# Editing a minibinder against NAD(P)H-dependent oxidoreductase subunit E

The target is bacterial NAD(P)H-dependent oxidoreductase subunit E.

Target sequence: MSETIAFKPESLEQVHKIIARYPEGRQKSALLPVLHLAQKEFGGWLDVPVMDYVAELLSIKPIEVYEVATFYTMFNMKPVGKYVLEVCRTGPCMVRGSEKILDHIRTKLNIKDGQTTEDGMFTLKPAECLGACGYAPMLQLGKFYHENLTIEKVDEILELCREGQVALD

Starting binder sequence: GFEELFEVVKEKARGMSKEEKKEFVEDFFEFFEYKMYEEMEEMFKNNEDPEERRRYLEEMLEFFEDMYFYLEEIEN

All structures and outcomes here are computed predictions, and none has been checked by experiment.

## 1. L5→V, E11→D, K12→E

The starting design is the first reference. On its first helix, L5 rests against target Y66, T70 and F71, while E11 and K12 touch target V48. K12 also meets target Y66 and forms a salt bridge with D52.

The variant is expected to be a weaker binder. It cannot be placed reliably on the target, but reversing the charge opposite target D52 and shortening two packing side chains are plausible costs.

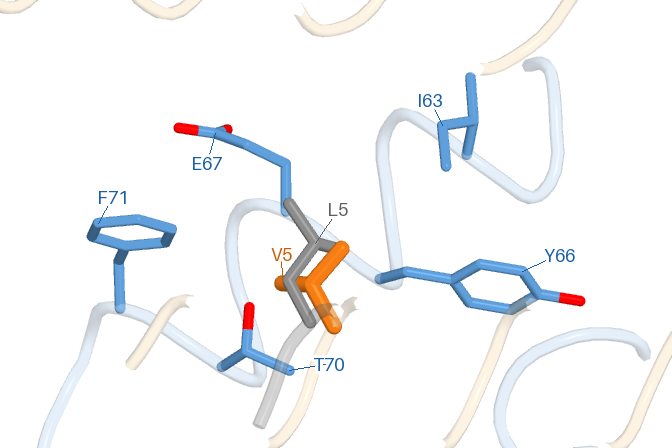
L5→V overlaid on the reference pose, with the old side chain gray, the new one orange, and target residues including Y66, T70 and F71 blue. These views use one predicted model apiece and draw its polar contacts as dashes; a bond that most other predictions lack is treated as absent in the text.

## 2. E4→R, N47→E

Binder E4, on the first helix, lies against target T70 and M77. Binder N47 sits in a loop without lasting target contact.

Weaker binding is predicted. No dependable pose emerges, so contacts cannot explain the result, and neither edit can be blamed alone.

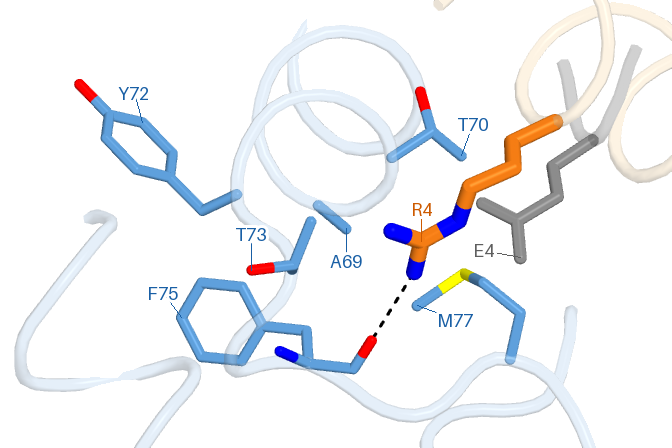
E4→R beside target T70, Y72, F75 and M77.

## 3. E4→Y, V8→I, E39→F

Binder E4 touches target T70 and M77, and V8 sits against target M51 and Y66. On the binder's second helix, E39 lies near the similarly charged target E67.

This combination is expected to bind more weakly, and its placement is uncertain. All three side chains grow, so crowding may outweigh any relief from charge repulsion.

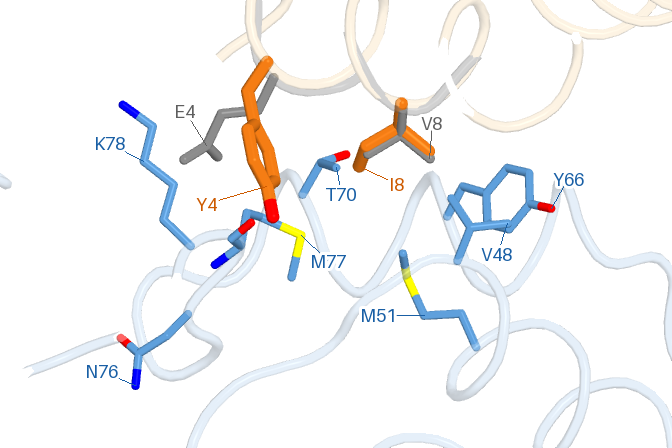
V8→I and E4→Y overlaid on the reference pose, near target M51, Y66, T70 and M77.

## 4. E4→R, L5→R, E39→R

Arginine replaces three binder residues: E4 by target T70 and M77, L5 against target Y66, T70 and F71, and E39 near target E67.

The prediction is a weaker binder, with no settled pose. One possible cost is putting a charge where leucine covers aromatic target surface.

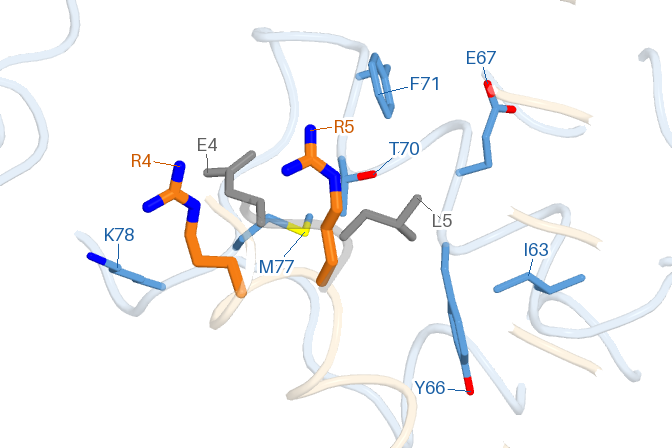
L5→R and E4→R overlaid on the reference pose, near target Y66, T70, F71 and M77.

## 5. F2→V, E4→A, L5→I

Binder F2 touches target F71, E4 meets target T70 and M77, and L5 covers target Y66, T70 and F71.

Binding is expected to weaken, and the arrangement of the complex is unclear. Smaller residues at binder positions 2 and 4 may cover less surface, while valine and isoleucine, which branch near the backbone, generally suit helices less well than leucine.

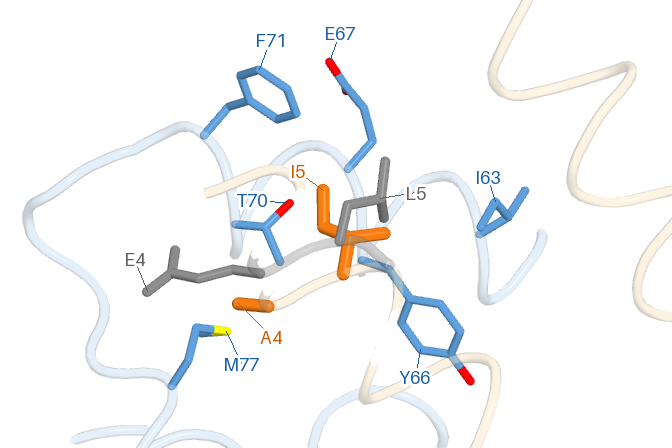
L5→I and E4→A overlaid on the reference pose, near target Y66, T70, F71 and M77.

## 6. L5→R, F28→Q

Binder L5 contacts target Y66, T70 and F71, while F28, on the second helix, leans on target I63.

The variant comes out as a weaker predicted binder. It has no trustworthy pose, though making a hydrophobic contact polar on each helix could account for the loss.

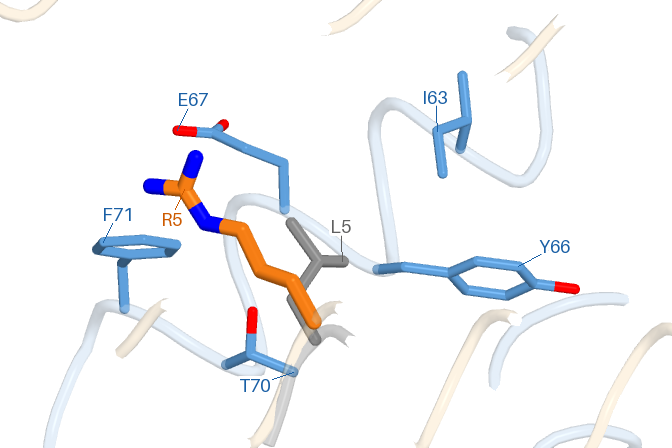
L5→R overlaid on the reference pose, near target Y66, T70 and F71.

## 7. F31→T, K35→I

On the binder's second helix, F31 lies against target I63 and E64, and K35 sits near another positive charge, target K28.

Predicted binding is essentially unchanged, so the starting design remains the reference. Binder T31 touches target I63 and hydrogen-bonds to K61, while I35 meets target I63 and E67. Binder L5 loses target F71. The new contacts may simply offset those given up.

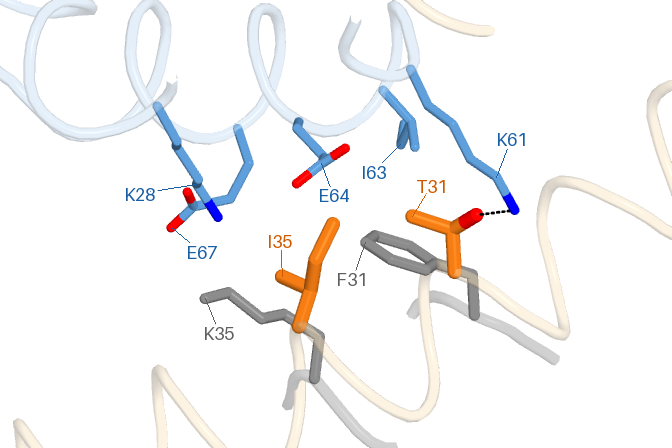
F31→T and K35→I with target K28, K61, I63, E64 and E67.

## 8. F31→Y, K35→R

The same binder residues change: F31, against target I63 and E64, and K35, near target K28.

This variant is expected to be a stronger binder and becomes the reference. Binder Y31 keeps the ring's contacts, and R35 lies against target E67 and forms a salt bridge with it, although binder L5 again loses target F71. Arginine's reach and broad charged tip probably suit the acid, but the two edits are not tested separately.

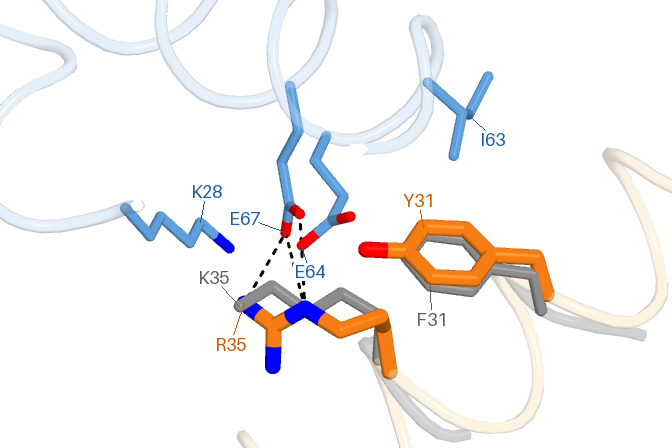
F31→Y and K35→R with target K28, I63, E64 and E67.

## 9. E4→R, D27→E, F28→V

Binder E4 rests on target T70 and M77. On the second helix, D27 has no regular partner and F28 touches target I63.

Stronger binding is predicted, and all three edits enter the reference. Binder R4 keeps the packing and hydrogen-bonds to the target backbone at A69, T70, Y72 and F75. Binder E27 grazes target K61, and V28 retains target I63. Elsewhere, binder V8 gains target T70, while Y31 gains contact with target E67 and a hydrogen bond to K28.

Arginine plausibly helps by donating hydrogen bonds to carbonyls exposed where a target helix ends. Yet E4→R also appears in variants 2 and 4, both predicted weaker, so any benefit apparently depends on the accompanying residues.

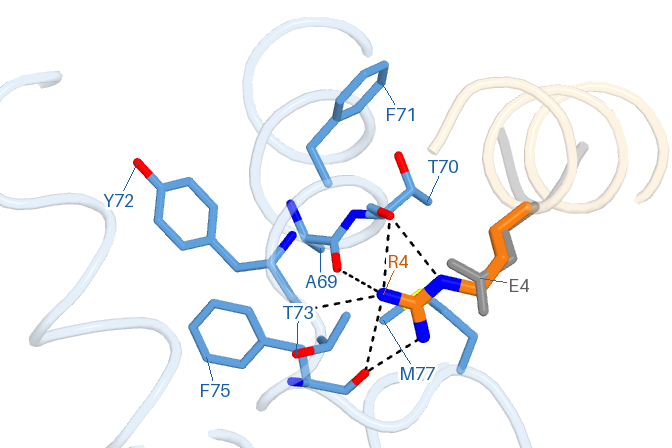
E4→R among target A69, T70, Y72, F75 and M77.

## 10. F2→V, F24→V, R35→H

Binder F2 touches target F71, F24 on the second helix just brushes target Y66, and R35 pairs with target E67.

A much weaker binder is expected. None of the new residues holds a target contact, binder L5 loses target T70, and binder E39 now lies near target E67. Histidine is shorter and mostly neutral, so an attraction may give way to repulsion between acids, compounded by the loss of two phenyl rings.

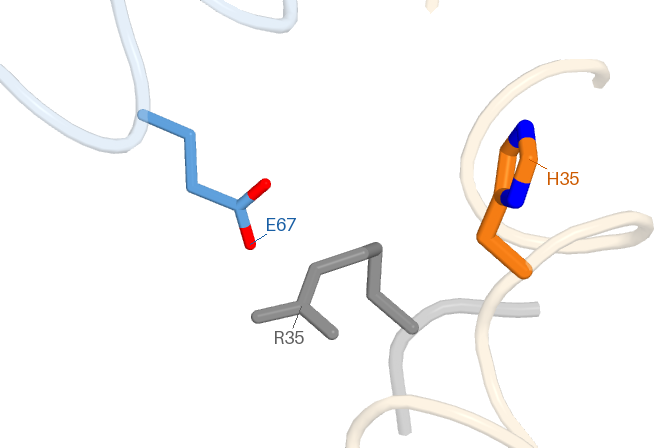
R35→H with target E67.

## 11. R4→S, K12→N, F32→I

Binder R4 bonds to the target backbone around T70. K12 bridges to target D52 and touches V48 and Y66, while F32, on the second helix, covers target I63 and E67.

Predicted binding falls sharply, and no reliable pose is found. Serine and asparagine are short and uncharged, so they probably cannot replace the first helix's long-reaching polar contacts. Removing the ring at binder position 32 may also matter.

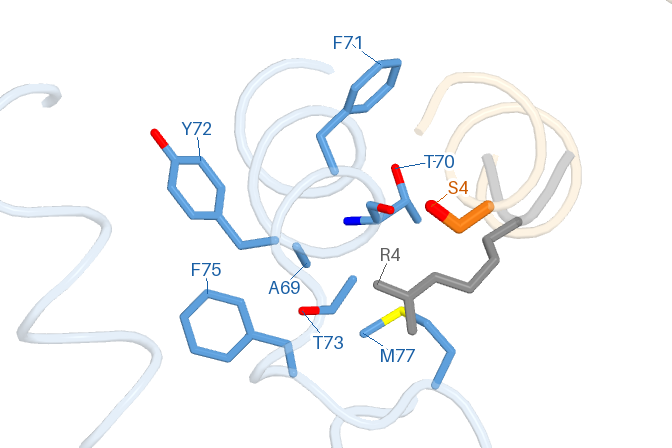
R4→S overlaid on the reference pose, near target A69, T70, Y72 and F75.

## 12. E11→D, E27→D, R35→M

Binder E11 lies on target V48, E27 skims target K61, and R35 makes the salt bridge to target E67.

The variant is expected to bind far more weakly. Binder D11 hardly reaches target V48, D27 has no stable contact, and M35 only grazes target E67. Methionine offers length without charge, making the lost salt bridge a likely contributor alongside the shortened acids.

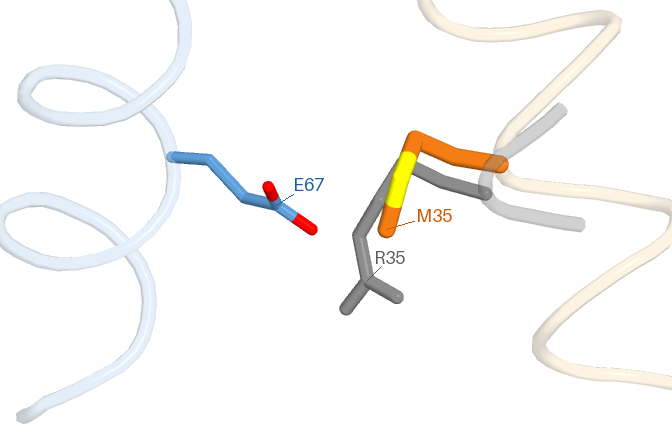
R35→M with target E67.

## 13. V8→Y, V28→R, R35→K

Binder V8 nestles against target M51, Y66 and T70, V28 touches target I63, and R35 pairs with target E67.

The result is a much weaker predicted binder whose position is unresolved. Tyrosine may be too large for the valine's site, and arginine may suit hydrophobic target I63 poorly. Lysine preserves the charge at binder position 35, but makes no salt bridge there in the starting design.

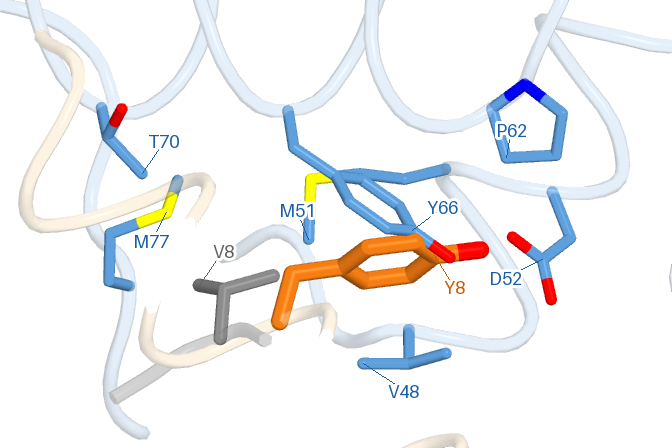
V8→Y overlaid on the reference pose, near target M51, Y66 and T70.

## 14. R4→L, L5→R, R35→Y

Binder R4 holds the target backbone, L5 rests on target Y66 and T70, and R35 bridges to target E67.

Far weaker binding is predicted, and the binder shifts. Its L4 touches target M77, R5 hydrogen-bonds to target T70 and the E67 backbone, and Y35 scarcely meets target E67. Binder F2 loses target F71, and V8 loses target T70. The new hydrogen bonds apparently cannot repay these losses and those of the two original arginines.

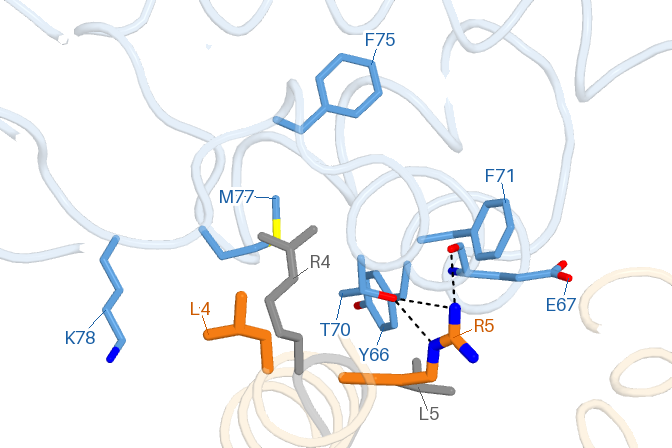
R4→L and L5→R with target Y66, E67, T70 and M77.

## 15. G1→W, F2→L, Y31→F

Binder G1 shares a backbone hydrogen bond with target T70, and F2 touches target F71. Binder Y31 lies against target I63, E64 and E67 and hydrogen-bonds to K28 and E67.

This is expected to be a much weaker binder, and its pose is doubtful. Phenylalanine lacks the hydroxyl behind tyrosine's hydrogen bonds, though the bulky tryptophan or the change beside it could be just as responsible.

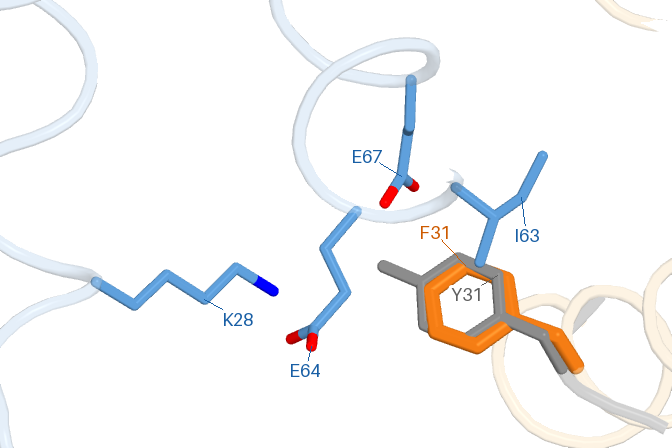
Y31→F with target K28, I63, E64 and E67.

## 16. R4→L, E27→V, R35→Y

Binder R4 bonds to the target backbone, E27 lightly touches target K61, and R35 pairs with target E67.

Expected binding drops steeply. Binder L4 merely rests on target T70, V27 finds no partner, and Y35 hydrogen-bonds to target K28. Unlike variant 14, this one keeps binder L5, which strengthens the inference that the arginines' polar contacts matter.

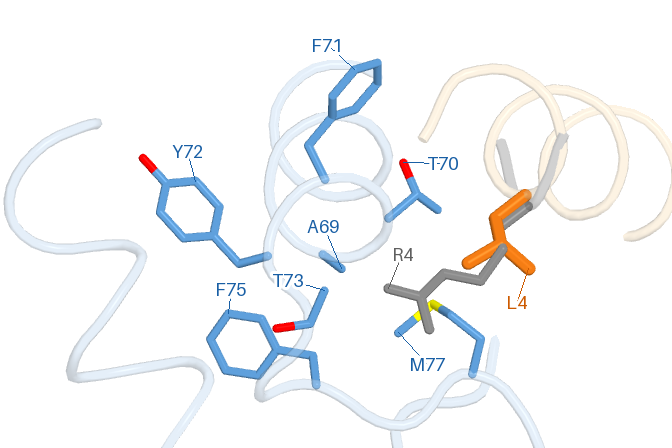
R4→L among target A69, T70, Y72 and F75.

## 17. E11→R, F32→M, N76→Q

Binder E11 touches target V48, and F32 covers target I63 and E67. The binder's terminal N76 makes no persistent contact.

The variant is expected to be a stronger binder, and its edits are kept. Binder R11 retains target V48, adds a salt bridge to D47 and hydrogen-bonds to the M77 backbone. Binder M32 keeps only target E67, and Q76 stays free. Replacing an acid with a base near target D47 is the likeliest explanation, although no variant isolates it.

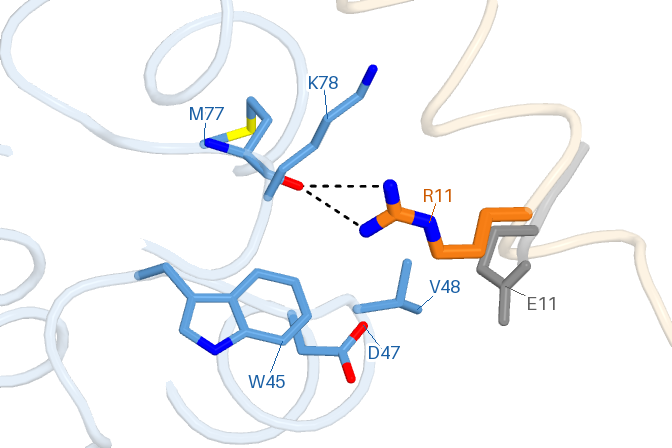
E11→R with target D47, V48 and M77.

## What the predictions favor

Variant 17 is the best design overall, with a confidently modelled interface and far stronger predicted binding than the start. It carries F31→Y and K35→R from variant 8, E4→R, D27→E and F28→V from variant 9, and its own E11→R, F32→M and N76→Q.

Final binder sequence: GFERLFEVVKRKARGMSKEEKKEFVEEVFEYMEYRMYEEMEEMFKNNEDPEERRRYLEEMLEFFEDMYFYLEEIEQ

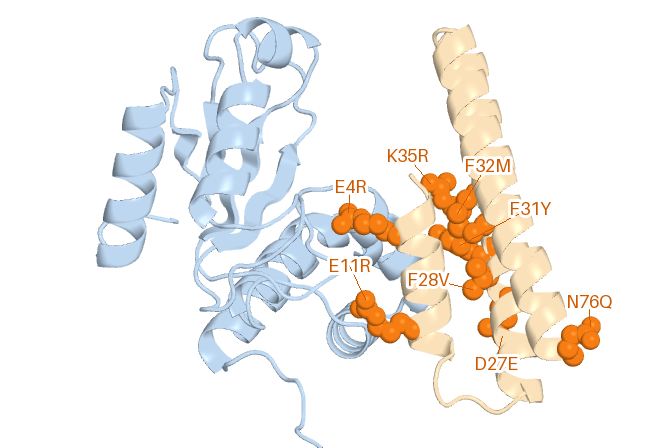
The final complex, with the target pale blue, the binder pale orange and side chains that differ from the start as orange spheres.

The predictions favor modest hydrophobic side chains flanked by long, positive ones. On the binder's first helix, L5 and V8 cover target Y66, with V8 also reaching M51 and T70. Around them, binder R4 bonds to the target backbone at T70, Y72 and F75, R11 pairs with target D47, and K12 pairs with target D52.

On the second helix, valine suffices at position 28 against target I63, and methionine at 32 against target E67. Tyrosine at 31 combines packing with hydrogen bonds to target K28 and E67. Arginine at 35 supplies a salt bridge to target E67 despite the nearby K28.

Changes to avoid are those that accompany weaker predicted binding: replacing binder R4, K12 or R35, putting charge at 5 or 28, exchanging L5 for valine or isoleucine, enlarging V8, shrinking F2, or removing the Y31 hydroxyl. Every variant combines edits, so each of these preferences remains an inference.